# Side-chain substitutions in a minibinder against CHAB381_0200

How does a small helical binder cover a surface of leucines, methionines and phenylalanines while accommodating the amides and charges among them? That was the problem posed by this site on the nucleoid-associated protein CHAB381_0200 from Campylobacter hominis.

Target sequence: MFEGFDLSKMNEMLGDLQKKAQQMENENANREFSVKSGAGMVEIKISGKGEVLDVSIDDSLMSDKDSLQILLISAINDAVKLIDNEKKNLAAKMLGDIGNLGGFGCEK

Starting binder, 63 residues in three helices: SLMDSLKGLTPAEVFKKLAEHFRRVFKRELKKVEDKLDKKELKREMDGFVGNLEAIAEQFANN

Co-folded model of the target and the binder:
Amino acid sequence: MFEGFDLSKMNEMLGDLQKKAQQMENENANREFSVKSGAGMVEIKISGKGEVLDVSIDDSLMSDKDSLQILLISAINDAVKLIDNEKKNLAAKMLGDIGNLGGFGCEK
Amino acid sequence: SLMDSLKGLTPAEVFKKLAEHFRRVFKRELKKVEDKLDKKELKREMDGFVGNLEAIAEQFANN
């Protein structure tokens, strides 16, 4: 019999962790973020799950297609990066919880 | 260290890394078990735990 692992307790804690992680992801999905480019001439609102909720474009860009395209690309790329970073922040919070769980056999 | 390898990962990637980690650790620990029946029973439980980690990883990867 090996030592340091209680698989029954580890599976129980894994189930609890899965529930907490899913709850955190559901709460994150309801969060709203805003990214801007061109000093706010383009603004994109995006949810924590990556759904674009709104796009705002300053009227001055409607006659300047090249500037509009550049500022849209910039804001969209920033939004994608923001969502990726938020997923990593969720994982960091999960790791804090994992480090406190004795059922994985890594502590106590 | 395991914790260092998990830094900067998404939830899906974290659970996948944990599955890989425990698969290696459990394989090593199974070599220490001499009784063939005990080894078979323990492997079944260990594979179940790793499988649960992989299923959770796949759930988060589809979000």

All structures and effects described here came from computational modelling and scoring of the interface, with nothing measured experimentally. Each variant was made from, and compared with, the current lead, initially the starting binder. Substitutions always refer to the binder.

## F49→I

The predicted effect of F49→I was neutral. On helix 3, F49 lay against target L7, M10, N11, L14 and F104, whereas isoleucine reached only L7, M10 and N11. Binder N52 lost its hydrogen bond to target N11, but binder F26 picked up target M10, which may have compensated. Phenylalanine stayed.

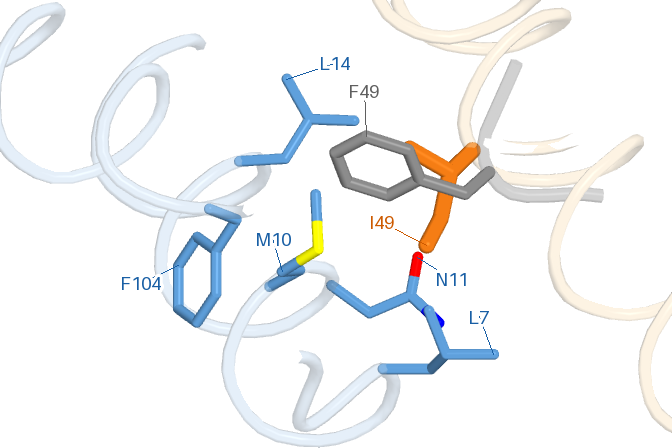
F49→I beside target L7, M10, N11, L14 and F104, with the old side chain gray, the new one orange and target residues blue. Each close-up shows one of several predicted models, with close polar atoms joined by dashes; the description keeps to bonds found in a majority of the models.

## E29→W

E29→W was computed to be unfavorable. The helix 2 glutamate only grazed target F2 and F5, and tryptophan settled against both. However, binder L42 lost target F2, and binder N52 lost its bond to target N11. The bulky indole may have disturbed more packing than it supplied.

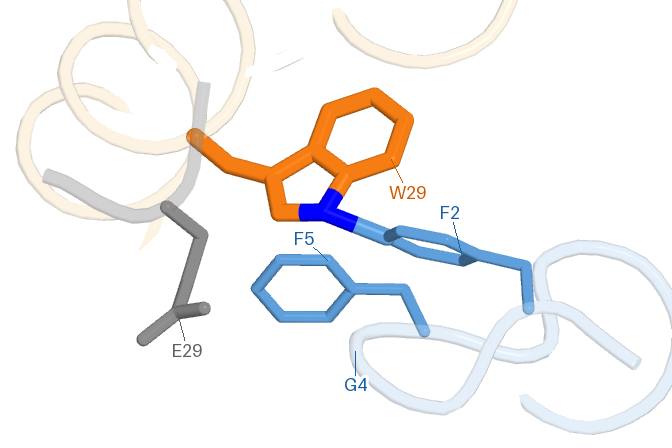
E29→W with target F2, G4 and F5.

## F26→D

F26→D was predicted to weaken binding greatly. The helix 2 ring had rested against target F5 and L7. The variant could not be placed reliably, so its contacts are unknown, but exchanging a large nonpolar group for a short carboxylate probably undermined this hydrophobic patch.

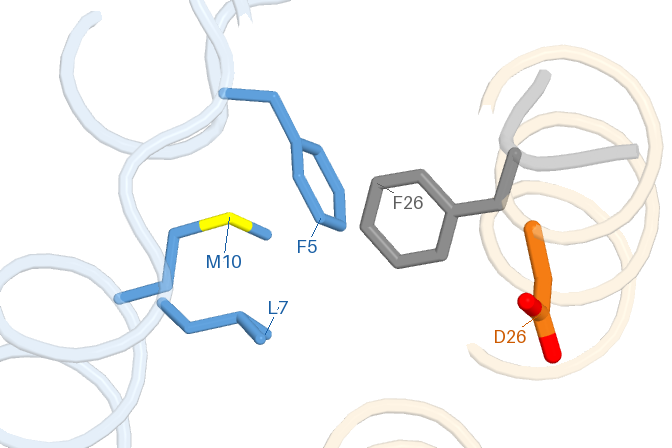
F26→D with target F5, L7 and M10.

## N63→D

N63→D left predicted binding about the same. The terminal asparagine had hydrogen-bonded to target E25, and aspartate put a like charge there instead, while binder V14 gained target L95. An exposed chain end may absorb such repulsion cheaply. The starting binder remained the current lead.

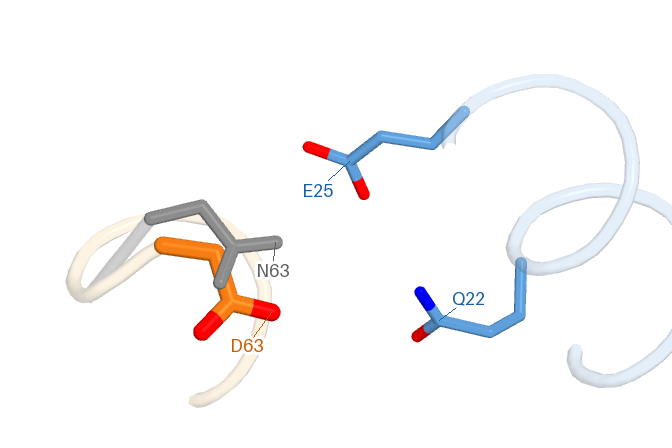
N63→D near target Q22 and E25.

## L53→I

L53→I was superior by the score and became the current lead. Both isomers contacted target L14 from helix 3, and binder V14 gained target L95. That gain had also accompanied the neutral N63→D, so the contacts do not explain the improvement. A subtly better fit of the β-branched side chain is possible.

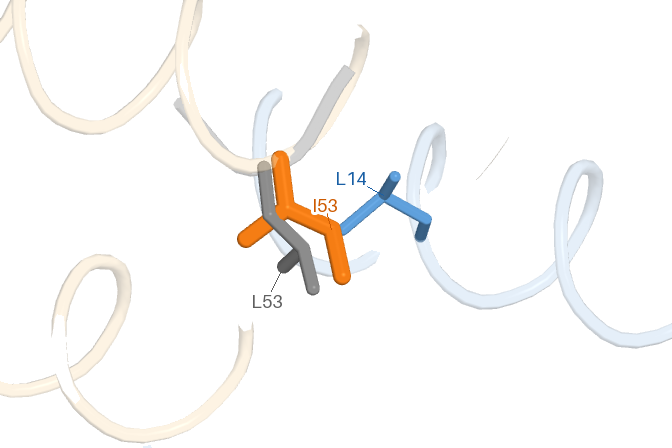
L53→I beside target L14.

## N52→Y

N52→Y gave a poorer predicted binder. Asparagine had hydrogen-bonded to target N11, whereas tyrosine leaned on target L14 and bonded to target Q18. Losing the N11 bond may have contributed, although F49→I had lost it without penalty, so the rigid ring may also have fitted poorly.

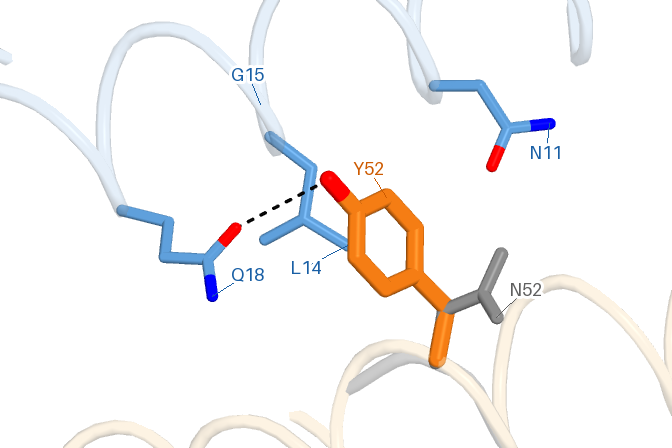
N52→Y with target N11, L14, G15 and Q18.

## F49→T

The predicted effect of F49→T was negative. Threonine kept target L7 and N11, hydrogen-bonding to the latter, but gave up target M10, L14 and F104. Binder N52 lost its bond to target N11 and binder I56 lost target L14, while binder N63 gained a backbone hydrogen bond with target K87. Since isoleucine had been tolerated, this position apparently needed nonpolar bulk more than aromaticity.

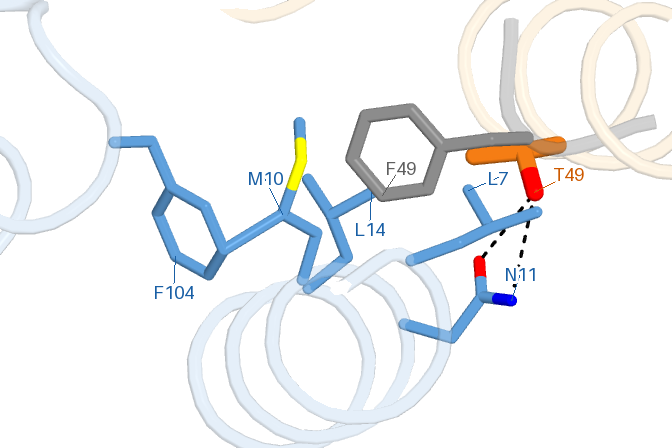
F49→T among target L7, M10, N11, L14 and F104.

## P11→F

P11→F was predicted to strengthen binding greatly. At the start of helix 2, proline touched target K87 and A91 in the current lead. Phenylalanine reached A21, M24 and E25 on one target helix and L90, A91 and M94 on another. Bridging the two probably buried nonpolar surface that the compact proline could not cover, outweighing the lost contact between binder V14 and target M94. The current lead became L53→I + P11→F.

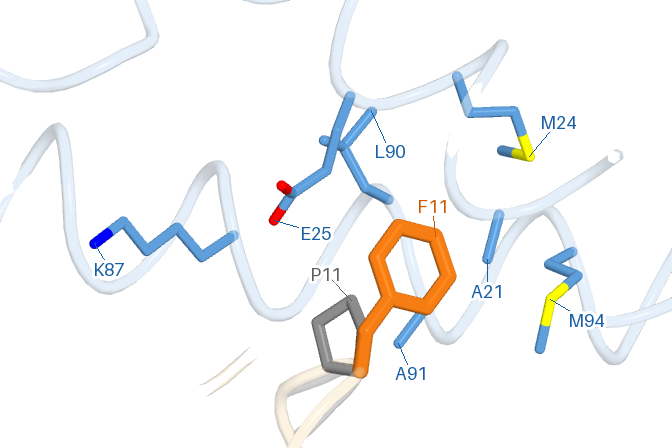
P11→F among target A21, M24, E25, K87, L90, A91 and M94.

## D4→E

D4→E was computed to be neutral and was not kept. Neither acid made a persistent target contact from helix 1, so an extra methylene with the same charge presumably had little to alter.

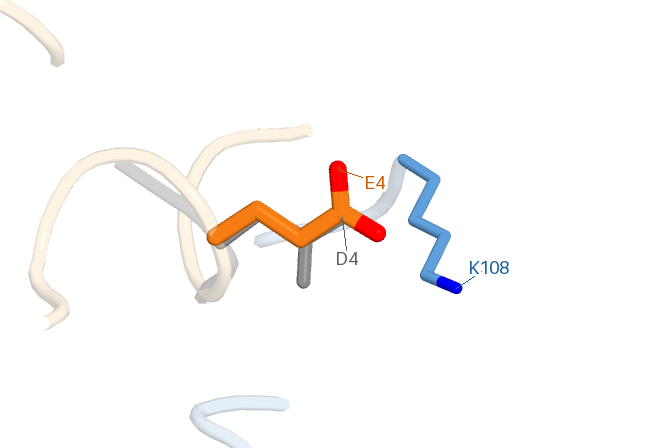
D4→E shown with target K108.

## M46→Y

M46→Y was level with the current lead by the score. Methionine on helix 3 touched target F2, while tyrosine met target F5 and L7. Binder F26 lost target L7 and binder F15 lost target A21, suggesting that packing was merely redistributed.

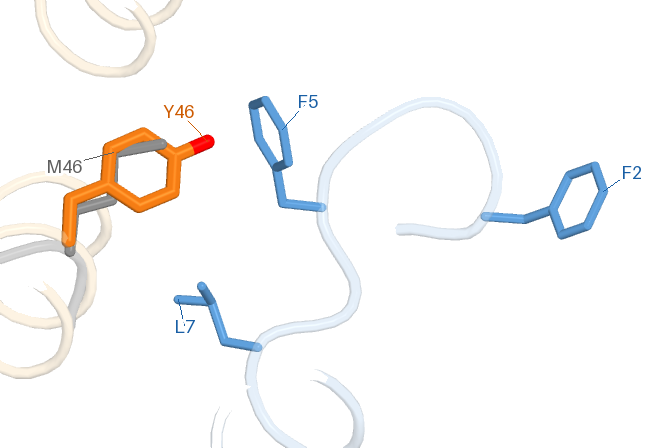
M46→Y with target F2, F5 and L7.

## V25→P

V25→P made no appreciable difference to predicted binding. Proline preserved valine's contact with target F5. Binder L18 gained target F104, while binder V14 and M46 lost target L95 and F2, respectively. Proline usually destabilizes a helix interior, so this result says little about how well helix 2 would fold. Valine stayed.

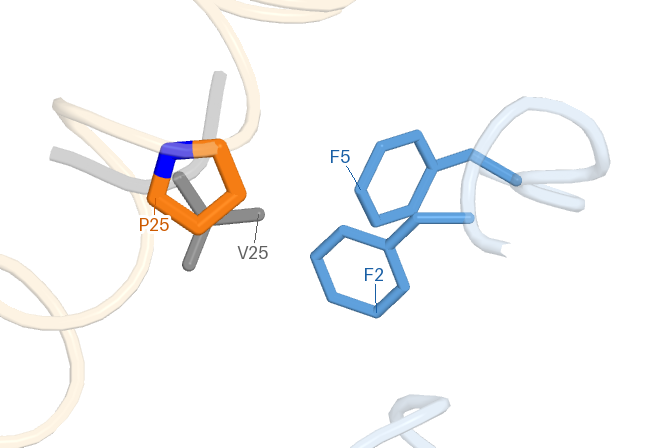
V25→P near target F2 and F5.

## N52→R

N52→R gave a comparable predicted binder and was not adopted. Arginine still hydrogen-bonded to target N11, added a bond to its backbone and lay along target L14. Its flexibility may have let it keep the partner that tyrosine lost, though the extra contacts brought no gain.

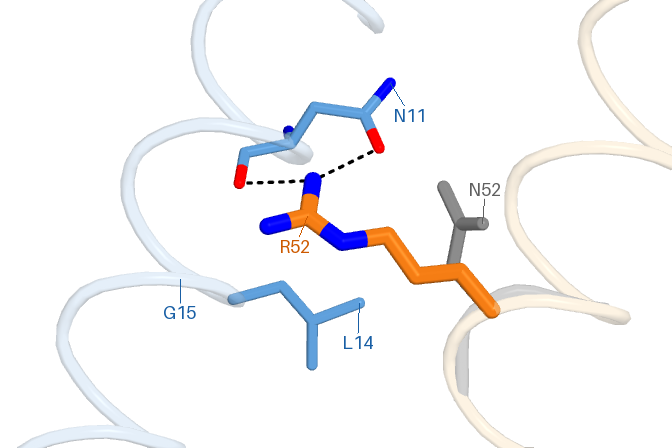
N52→R with target N11, L14 and G15.

## T10→E

For T10→E, the predicted effect was negligible. The loop threonine only brushed target K87, K88 and A91. Glutamate rested against K87 but also approached the negative charge of target D84, and binder H21 gained target C106. Added contact and repulsion may have cancelled.

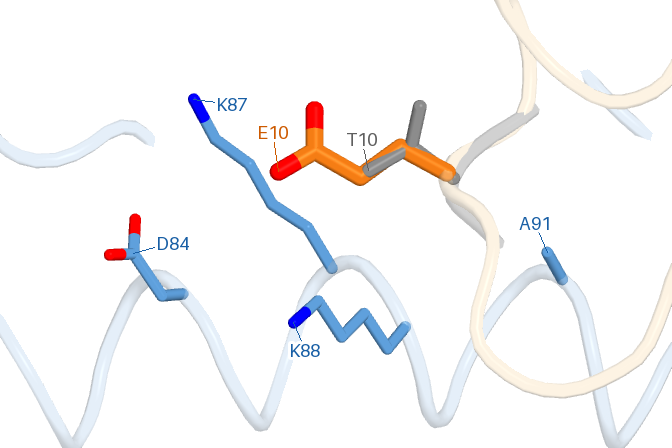
T10→E near target D84, K87, K88 and A91.

## Q59→E

Q59→E was predicted neither to strengthen nor to weaken binding. Glutamine on helix 3 hydrogen-bonded to target Q18 and Q22, and glutamate retained only Q18. The Q22 bond seemed to be worth little, as is common where water competes for polar groups.

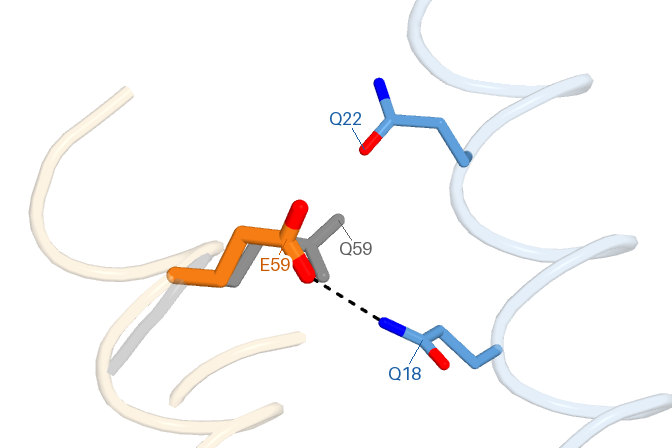
Q59→E beside target Q18 and Q22.

## F22→Y

By the score, F22→Y matched the current lead. Phenylalanine on helix 2 contacted target F5, M10, F104 and C106. Tyrosine lost F5, kept the rest and hydrogen-bonded to the backbone of target F104, while binder H21 gained target C106. The new bond may only have repaid the cost of desolvating the hydroxyl.

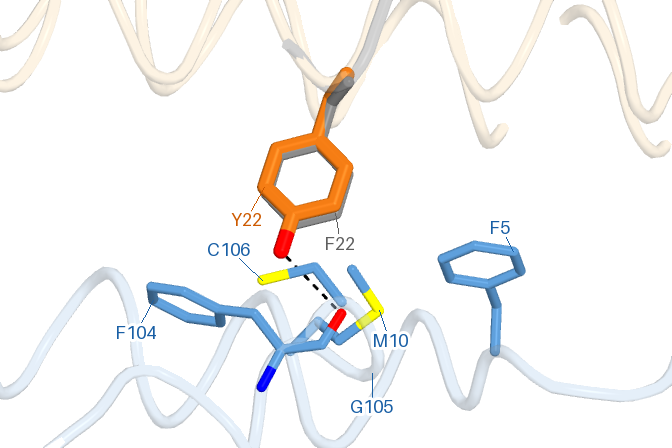
F22→Y among target F5, M10, F104, G105 and C106.

## F22→V

F22→V was computed to be neutral. Valine surrendered the ring's packing and only skimmed target F104. Binder L18 gained target F104 and binder E45 gained target L7, which may have compensated. An extensively contacting residue was evidently not always indispensable in these models.

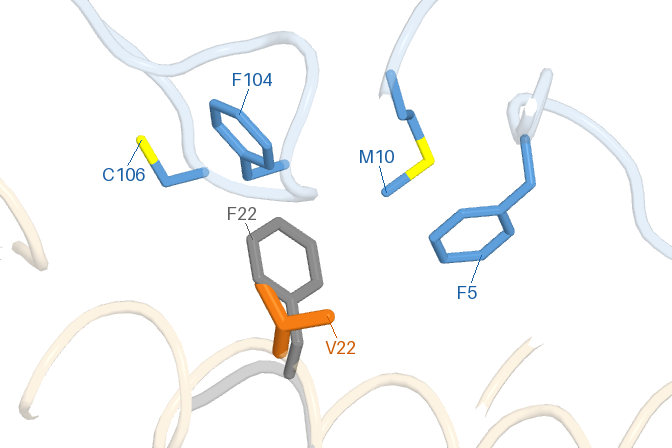
F22→V with target F5, M10, F104 and C106.

## E45→I

Predicted binding was essentially unchanged by E45→I. The helix 3 glutamate had scarcely reached target L7, and isoleucine made firmer contact. Against that, binder F15 lost target A21 and binder N52 lost its bond to target N11, possibly offsetting the gain.

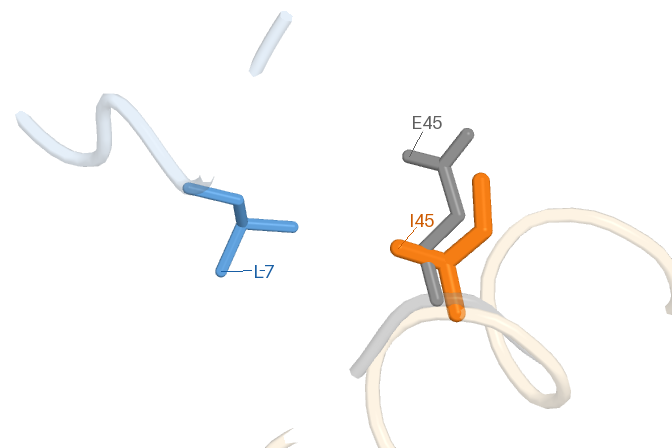
E45→I beside target L7.

## M46→D

M46→D was neither superior nor inferior by the score. Aspartate still touched target F2. Binder L30 gained target F2 and binder L42 gained target M1, while binder F26 lost target L7. The target's N-terminal segment may have been mobile enough to accommodate the charge.

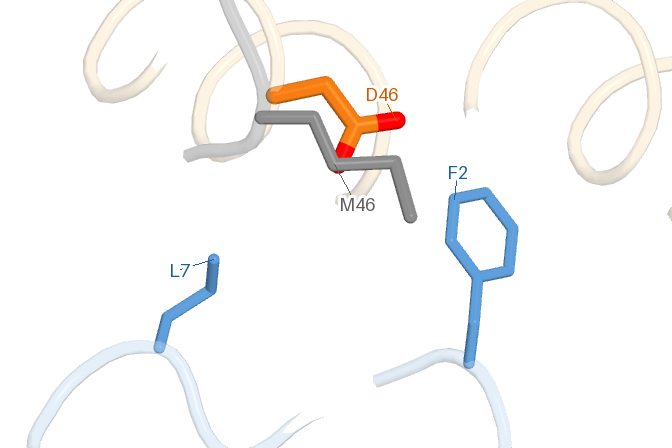
M46→D near target F2 and L7.

## M46→F

M46→F yielded an equivalent predicted binder. The ring exchanged methionine's contact with target F2 for target L7, which binder F26 again lost. With tyrosine, aspartate and phenylalanine all tolerated, position 46 appeared largely indifferent to chemistry, and methionine stayed.

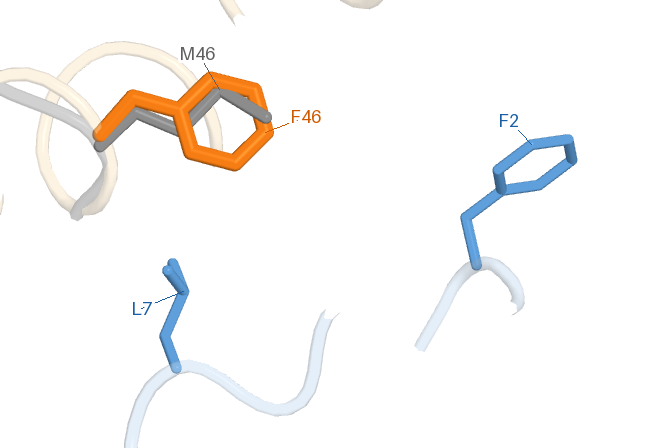
M46→F with target F2 and L7.

## The best design and what the target favored

The best design was L53→I + P11→F, a far better predicted binder than the start, with a confidently modelled interface.

Final sequence: SLMDSLKGLTFAEVFKKLAEHFRRVFKRELKKVEDKLDKKELKREMDGFVGNIEAIAEQFANN

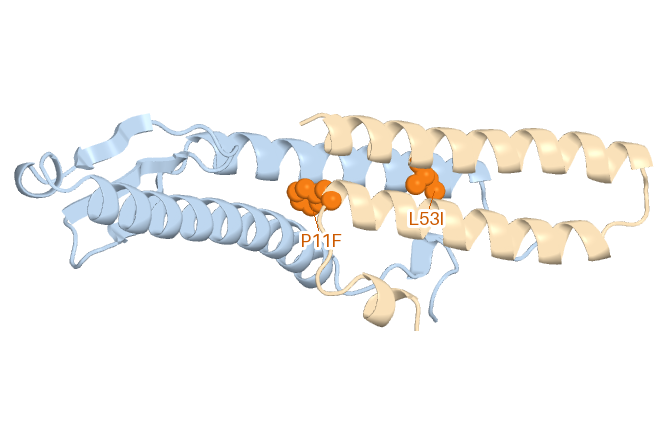
The whole final complex, with the target pale blue, the binder pale orange and the substituted side chains F11 and I53 as orange spheres.

The predictions favored hydrophobic anchors at both ends of binder helix 2: phenylalanine at 11, spanning the target helices around M24 and M94, and phenylalanine at 26, against target F5 and L7. On helix 3 they favored a substantial nonpolar residue at 49, either phenylalanine or isoleucine, and isoleucine over leucine at 53, facing target L14. Binder position 52 suited asparagine or arginine, both able to hydrogen-bond to target N11.

Binder positions 4, 10, 22, 25, 45, 46, 59 and 63 tolerated the substitutions tried without benefiting. The predictions argued against aspartate at 26, a small polar residue at 49, and bulky aromatics at 29 or 52, where new contacts came at the expense of existing ones.